Mutating a minibinder against a CheY-like response regulator

The starting design was a helical minibinder of 68 residues, set against a Desulfocurvibacter africanus response regulator that contains CheY-like receiver, AAA-type ATPase and DNA-binding domains. All structures and binding outcomes here were computed, not measured.

Target sequence: MPISVLVLDSEKVFQTSVARKLRLHDIRVLTRPGFEGLKPILESLRFDALLLDAALLRASLDPLRAVLAAHPAMAVILTASSEDAAVVRQTSALVAECLVKPIHPDTLLASVERHAGEKPECAD

Starting design: SEEEVEKIAEEIAKLVVGGPEAEDLIIAIIAAIMFVFGIDDEKLLERLERKAKKKLKKLKKKRKLKKQ

The two are predicted to dock like this:
């Protein structure tokens, strides 16, 4: 089955670029600008990874904690600008990886494939 | 086509209008359909979402007037 990724990022240019790159590598992608409507999406669709912009967590980490509690098998990969160093520090134990913008498309693809395509311990 | 978009938006709004958190369900239904069918058109998704929310507001107004 192909890898499936949910991308949460409010910047449409970044969101579109990421989705295009991942789809070229046979990865199914859904993009959303934020957490609105996400609970029923995650209840009806299964994703191997969540690619999450740290800017969406500036007000609170509660949405991330809720997602992880409800969907513990989904890997969260955080993307962050230097402005979000505090969010990065606060989430370091919760996320699978943090990528600091600007992110080369190949680095992003490798992170997704590392955490979503190969479940831990099964690949060895 | 634009006619098909309007019709789909109306049907989604009708489906959810009587229930709780209808706007969240609009978002989820449209996203799920497009994801399952492999529709990658983000502009189409935004159009459908916007139109369905607009039609939902119209239907809620009609239902409120009928109950009076």
């Amino acid at each position: 089955m192909p890898i499936s990724v949910l991308v949460l990022d409010s910047e449409k240019v970044f969101q579109t670029s990421v989705a295009r790159k991942l789809r070229l590598h046979d990865i199914r992608v859904l993009t959303r600008p934020g957490f609105e409507g996400l609970k029923p999406i995650l209840e009806s669709l299964r994703f191997d990874a969540l690619l999450l912009d740290a800017a969406l967590l500036r007000a609170s980490l509660d949405p991330l904690r809720a997602v992880l509690a409800a969907h513990p098998a989904m890997a969260v990969i955080l993307t962050a600008s230097s402005e979000d160093a505090a969010v990065v520090r606060q989430t370091s134990a919760l996320v699978a990886e943090c990528l600091v913008k600007p992110i080369h498309p190949d680095t992003l693809l490798a992170s997704v494939e590392r955490h979503a395509g190969e479940k831990p311990e099964c690949a060895d | 086509s634009e006619e098909e978009v309007e019709k789909i938006a109306e049907e989604i709004a009708k489906l959810v209008v009587g229930g709780p958190e209808a706007e969240d369900l609009i978002i989820a239904i449209i996203a799920a359909i497009m994801f399952v069918f492999g529709i990658d058109d983000e502009k189409l998704l935004e159009r459908l979402e916007r139109k369905a929310k607009k039609k939902l507001k119209k239907l809620k107004k009609k239902r409120k007037l009928k109950k009076q």

The binder's second helix did most of the packing, running from target Glu36 and Gly37 across a hydrophobic patch formed by Leu30, Pro40, Ile41, Leu45 and Phe47. The following loop and third helix added salt bridges to target Lys12, Arg23, Arg32 and Glu36. Each mutant was compared with its parent sequence, the best design up to that point.

The first mutant had glutamate in place of Asp40, a loop residue paired with target Arg23, and proline in place of Glu49, which paired with target Arg32. These mutations greatly weakened the predicted interaction and were dropped. No reliable bound arrangement emerged, possibly because proline both removed a charge and disrupted the third helix.

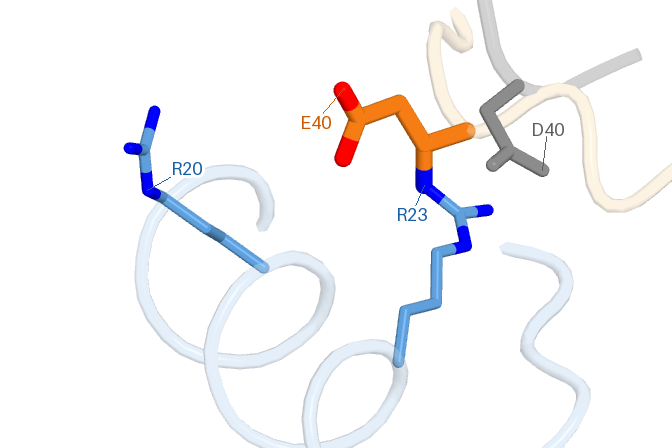
Glutamate in place of Asp40 near target Arg20 and Arg23, with the old side chain gray, the new one orange and target residues blue. These views use one predicted model apiece and draw its polar contacts as dashes; the text follows the consensus of the predictions, so the two can differ.

Next came proline in place of Asp24, valine in place of Ile30, glutamate in place of Asp40 and glutamine in place of binder Leu45. Asp24 had rested on target Gly37 near Glu36, Asp40 had bridged to target Arg23, and Leu45 had grazed target Arg32. Binding was predicted to be about the same, so the parent sequence stayed. Glu40 kept the bridge, Pro24 and Gln45 made only glancing contacts, and position 30 remained off the interface.

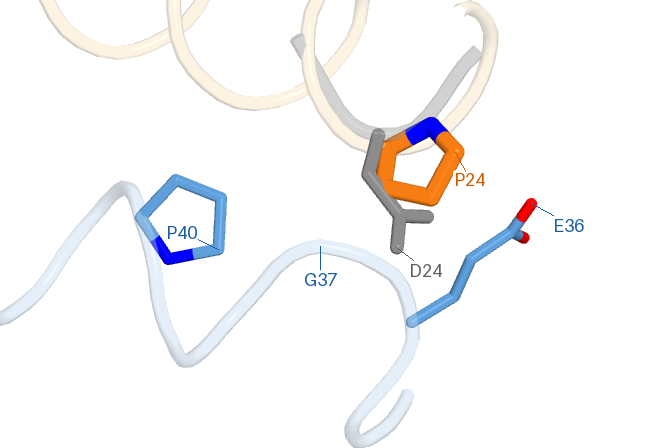
Proline in place of Asp24, with target Glu36, Gly37 and Pro40.

Leucine in place of Asp24 and phenylalanine in place of Ala32 changed residues lying on target Gly37 and Leu45. Glutamine in place of Glu46 and aspartate in place of Glu49 also changed the partners of target Lys12 and Arg32. Together they severely undermined the modelled interaction and were discarded. The binder could not be placed with confidence, leaving the cause unresolved.

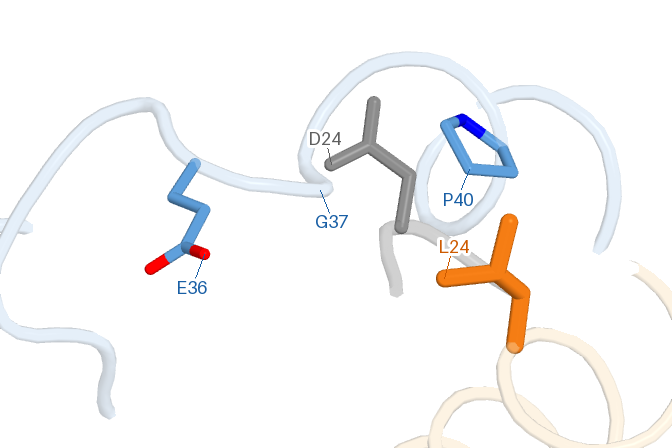
Leucine in place of Asp24, overlaid on the parent's pose, with target Glu36, Gly37 and Pro40.

Another mutant had isoleucine in place of Ala32, which touched target Leu45, and glycine in place of Phe37, which had no lasting target contact. Its predicted interaction gained strength, and it became the parent sequence. Ile32 reached target Ser44 as well as Leu45, although binder Ala28 lost contact with target Ile41. The larger aliphatic side chain probably covered this target helix better, but its effect was not separated from that of Gly37.

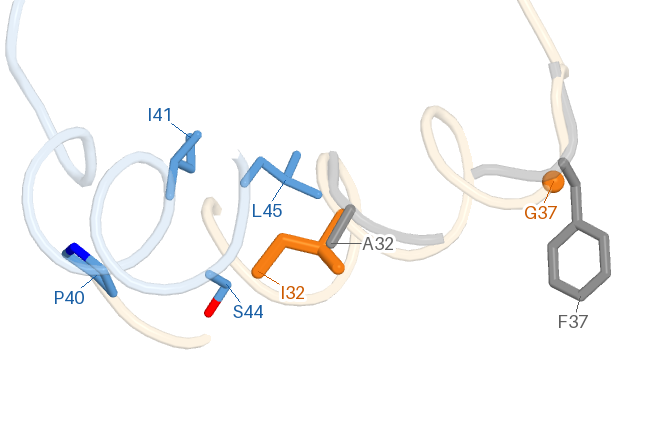
Isoleucine in place of Ala32 and glycine in place of Phe37, with target Pro40, Ile41, Ser44 and Leu45.

Isoleucine in place of Phe35 was then combined with tryptophan in place of Glu49, the partner of target Arg32. Phe35 had lain against target Arg28, Val29, Leu30, Leu45 and Phe47, with a backbone hydrogen bond to Arg28. Of the two designs, the parent sequence was the better predicted binder and was kept. The mutant shifted, bringing Trp49 onto target Glu36 and Gly37. New packing apparently failed to repay the loss of the hydrogen bond, the Val29 contact and the salt bridge.

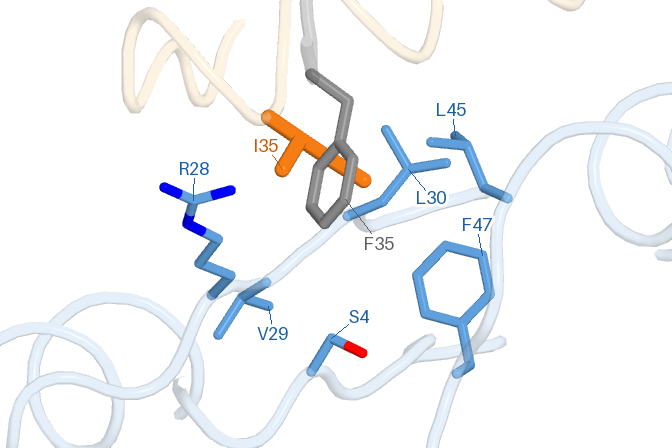
Isoleucine in place of Phe35, with target Ser4, Arg28, Val29, Leu30, Leu45 and Phe47.

The next mutant carried aspartate in place of Glu6, alanine in place of Ile32, glutamate in place of Asp40 and leucine in place of Lys53. Glu6 had been off the interface, Ile32 had covered target Ser44 and Leu45, and the other two had paired with target Arg23 and Glu36. The set was expected to lower affinity and was not kept. Both bridges and the Ser44 contact disappeared, and any of these losses could have contributed.

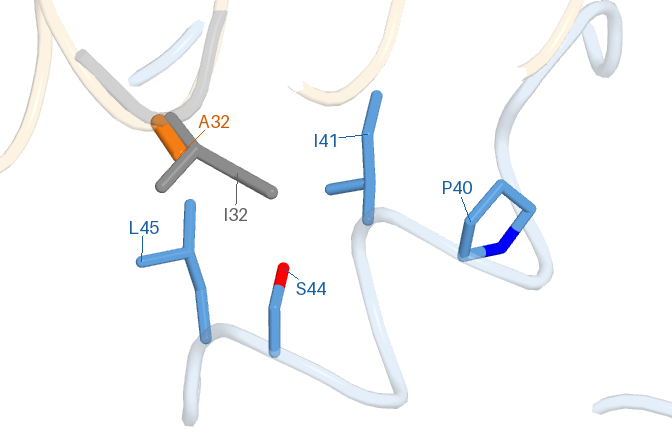
Alanine in place of Ile32, with target Pro40, Ile41, Ser44 and Leu45.

Methionine in place of Ala31, which sat against target Leu30 and Ile41, came with tyrosine in place of Phe35 on the same patch. Glutamine in place of Asp40 and valine in place of Glu42 also replaced both acids paired with target Arg23. This weakened the computed interaction sharply, and the parent sequence stood. No dependable complex was found; crowding at position 31 and lost charge pairing were both plausible causes.

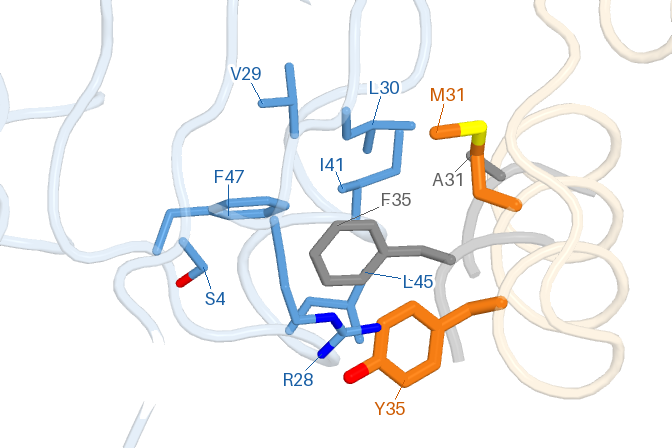
Tyrosine in place of Phe35 and methionine in place of Ala31, overlaid on the parent's pose, with target Arg28, Leu30, Ile41, Leu45 and Phe47.

Lysine in place of Glu3 and leucine in place of Glu4, both off the interface, were joined by lysine in place of Glu23 and alanine in place of binder Leu45. Glu23 had sat near target Glu36, and Leu45 had brushed target Arg32. Binding was predicted to improve, and all four mutations entered the parent sequence. Lys23 only grazed Glu36, and Ala45 made no steady contact. Relief of repulsion between the acids seemed a likely reason, though it was not tested alone.

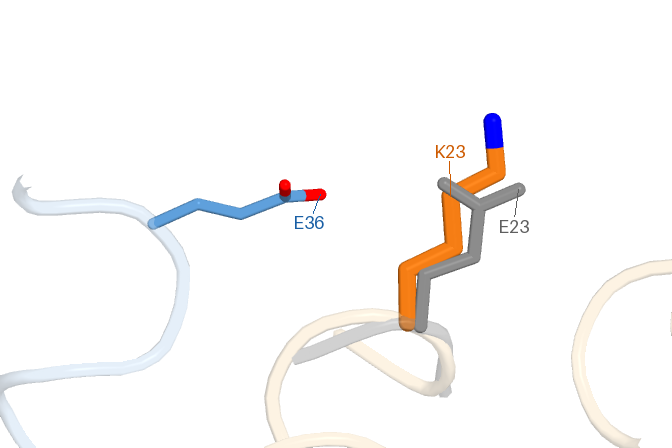
Lysine in place of Glu23, with target Glu36.

Valine in place of Ile26, which had no regular target partner, accompanied aspartate in place of Glu42, a partner of target Arg23. The modelled interaction was essentially undisturbed, and the parent sequence was retained. Asp42 still formed the bridge, suggesting that either acid could reach the long, flexible arginine.

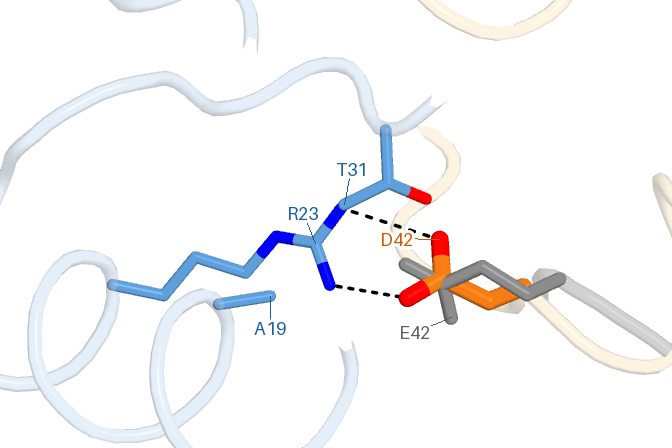
Aspartate in place of Glu42, with target Ala19, Arg23 and Thr31.

Leucine in place of Phe35, on the hydrophobic patch, was paired with glutamate in place of Asp40, opposite target Arg23. The predicted interaction lost strength against the parent sequence, which stayed. Leu35 kept the backbone hydrogen bond but no longer reached target Val29 or Leu30, and Glu40 touched Arg23 without a salt bridge. Leucine probably lacked the ring's breadth, though the missing bridge may also have mattered.

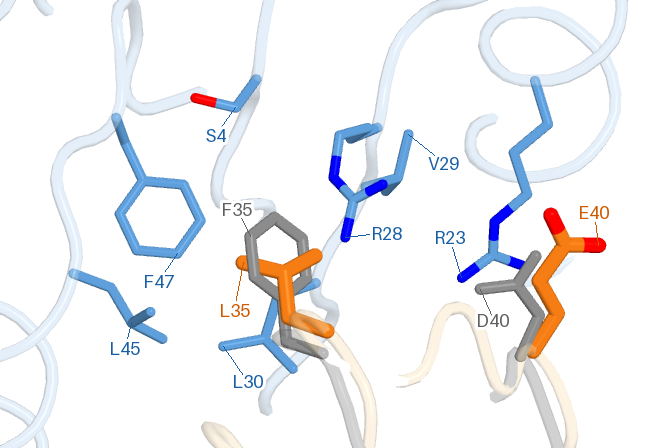
Leucine in place of Phe35 and glutamate in place of Asp40, with target Arg23, Arg28, Val29, Leu30, Leu45 and Phe47.

Glutamate in place of Ile27 changed a residue resting on target Glu36 and Gly37. With it came serine in place of Asp40 and glutamine in place of both Glu46 and Glu49, the partners of target Arg23, Lys12 and Arg32. The parent sequence remained the better predicted binder by far. Glu27 found a bridge to target Arg32, but the neutral replacements only skimmed their partners and binder Ala31 lost target Ile41. The new pairing apparently could not offset these losses.

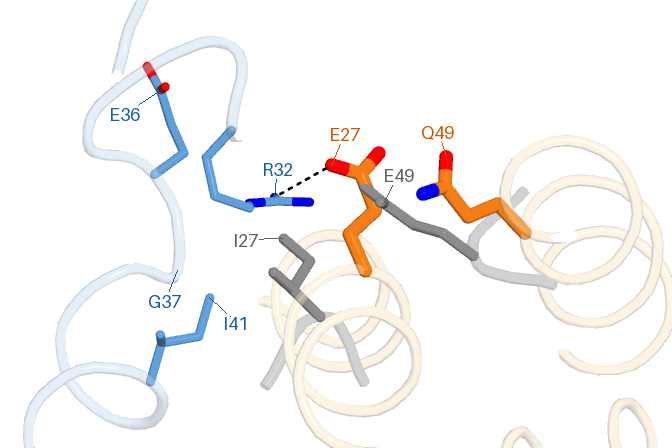
Glutamate in place of Ile27 and glutamine in place of Glu49, with target Arg32, Glu36, Gly37 and Ile41.

Glutamate in place of Asp40 and tryptophan in place of Glu49 next altered the partners of target Arg23 and Arg32. The pair was expected to lower affinity greatly and was dropped. Glu40 held its bridge, whereas Trp49 found no stable contact, pointing to position 49 as the likelier cause.

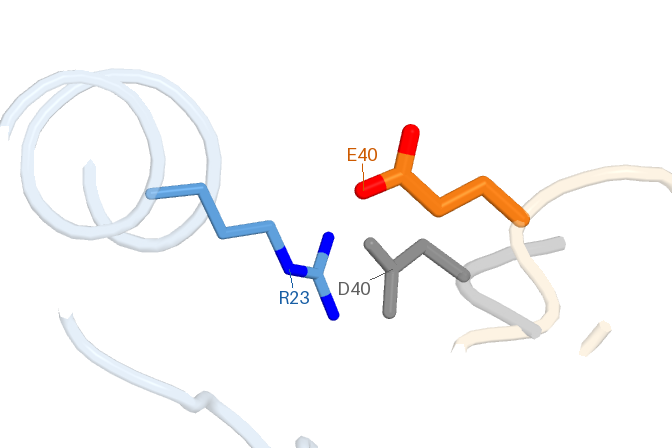
Glutamate in place of Asp40, with target Arg23.

Phenylalanine in place of Met34 and glutamate in place of Lys62 changed residues without steady target contacts. The same mutant had threonine in place of Val36, which brushed target Arg28 and Leu45, and aspartate in place of Glu42, which paired with target Arg23. These mutations strengthened the predicted interaction and were all carried forward. Asp42 kept its bridge, Thr36 grazed target Leu45, and binder Ile27 gained contact with target Arg32. Contacts at the mutated positions did not explain the gain.

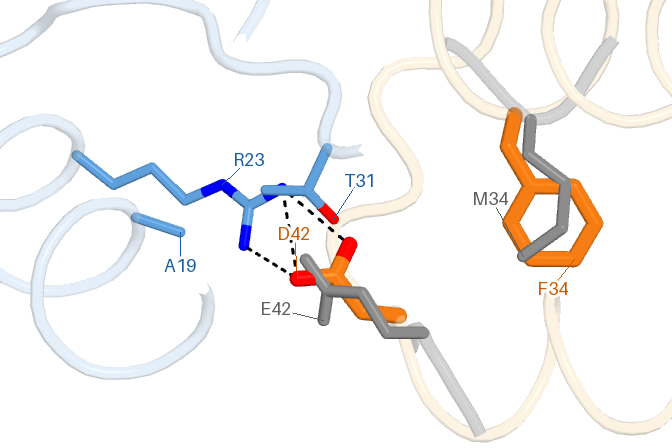
Aspartate in place of Glu42 and phenylalanine in place of Met34, with target Ala19, Arg23 and Thr31.

Then came isoleucine in place of Lys23, valine in place of Ile32, leucine in place of Phe35 and arginine in place of Glu49. Lys23 by now had no steady partner, Ile32 and Phe35 covered the hydrophobic patch, and Glu49 paired with target Arg32. Binding was predicted to be badly compromised, so the parent sequence stayed. The smaller side chains lost packing against target Ser44, Arg28, Val29 and Leu30. Arg49 faced the like charge of target Arg32, and the bridges from binder Asp40 and Glu46 vanished. Repulsion probably compounded the thinner packing.

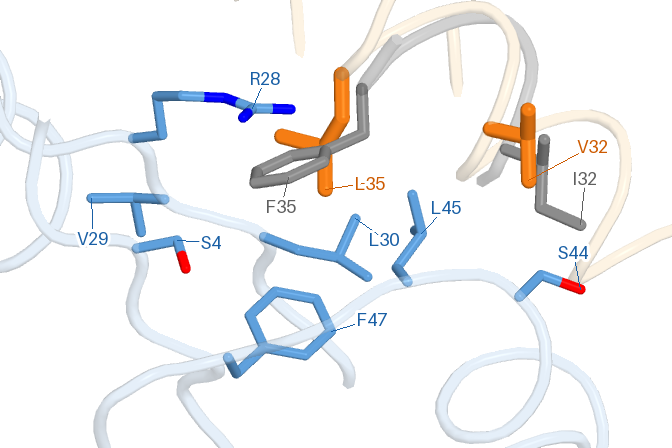
Leucine in place of Phe35 and valine in place of Ile32, with target Arg28, Val29, Leu30, Ser44, Leu45 and Phe47.

Tyrosine in place of Phe35 added a hydroxyl to the ring on the hydrophobic patch, while aspartate in place of Glu49 shortened the partner of target Arg32. The modelled interaction was severely undermined, and neither mutation was kept. With no trustworthy complex to inspect, a buried hydroxyl and an acid with too little reach remained only possible explanations.

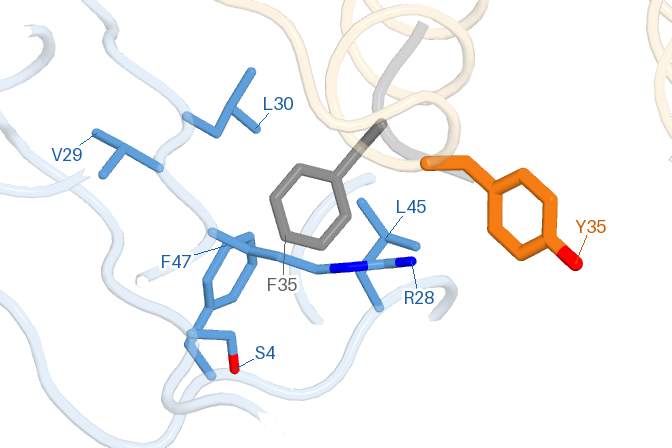
Tyrosine in place of Phe35, with target Ser4, Arg28, Val29, Leu30, Leu45 and Phe47.

Tyrosine in place of Ile27, which lay on target Arg32, Glu36 and Gly37, was combined with asparagine in place of Phe35 on the hydrophobic patch. Methionine in place of Glu46 and tyrosine in place of Lys53 also replaced the partners of target Lys12 and Glu36. The predicted interaction lost much of its strength, and the parent sequence stood. No convincing placement emerged, perhaps because packing and charge pairing were disturbed together.

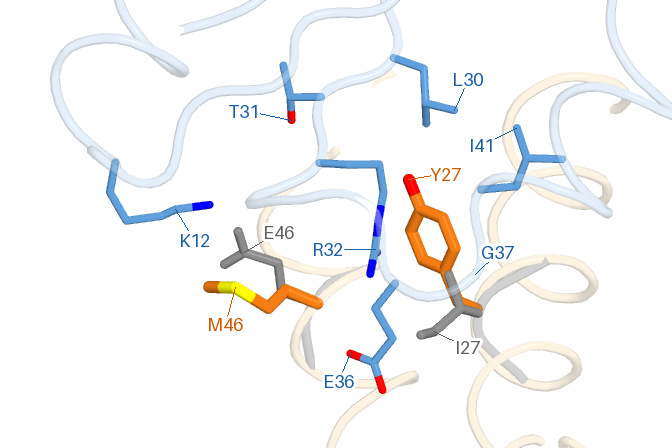
Tyrosine in place of Ile27 and methionine in place of Glu46, overlaid on the parent's pose, with target Lys12, Arg32, Glu36 and Gly37.

Serine in place of Ala31 and glutamate in place of Phe35 changed two residues that met at target Leu30. The parent sequence was by far the better predicted binder and was retained. The mutant's position on the target was uncertain, plausibly because polar and charged groups are costly to bury against hydrophobic side chains.

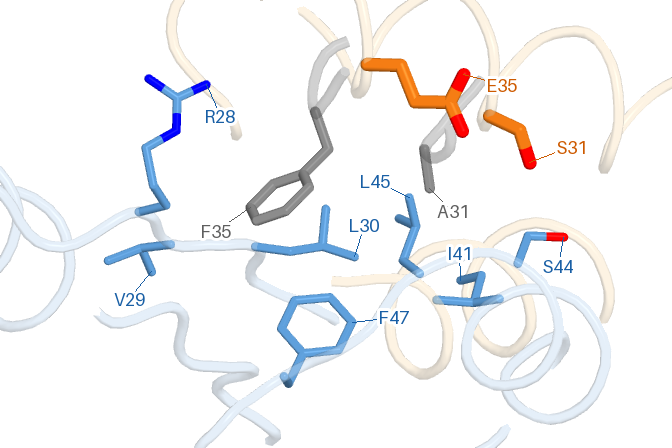
Glutamate in place of Phe35 and serine in place of Ala31, overlaid on the parent's pose, with target Arg28, Leu30, Ile41, Leu45 and Phe47.

The best design overall was this last parent sequence, which was predicted to bind far better than the start. It had acquired Lys3, Leu4, Lys23, Ile32, Phe34, Thr36, Gly37, Asp42, Ala45 and Glu62.

Final design: SEKLVEKIAEEIAKLVVGGPEAKDLIIAIIAIIFFTGGIDDDKLAERLERKAKKKLKKLKKERKLKKQ

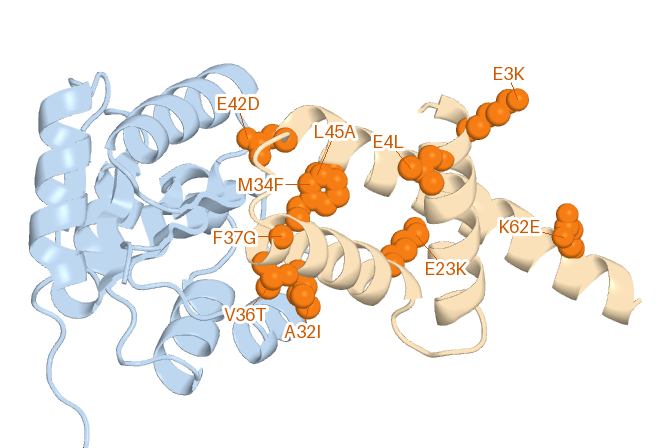
The final complex, with the target pale blue, the binder pale orange and side chains that differ from the start as orange spheres.

The predictions favored a nonpolar face on the binder's second helix: Ile27 against target Arg32, Glu36 and Gly37, small alanines at 28 and 31 against target Pro40, Leu30 and Ile41, and the larger Ile32 over target Ser44 and Leu45. Phe35 spanned the target's strand from Arg28 to Leu30 and reached its Leu45 and Phe47. Every mutant that replaced this ring fared worse, even with tyrosine, although each carried other mutations.

Beside that face, the predictions favored complementary charges: acids at binder positions 40 and 42 for target Arg23, Glu46 for target Lys12, Glu49 for target Arg32 and Lys53 for target Glu36. Either acid served at 42, while aspartate held the bridge more consistently at 40. No mutant lacking Glu49 matched its parent sequence. As far as grouped mutations could show, the models favored avoiding an acid at binder position 23, a positive charge at 49, bulky or polar residues at 31, smaller or polar residues at 35, and neutral replacements for the charged partners.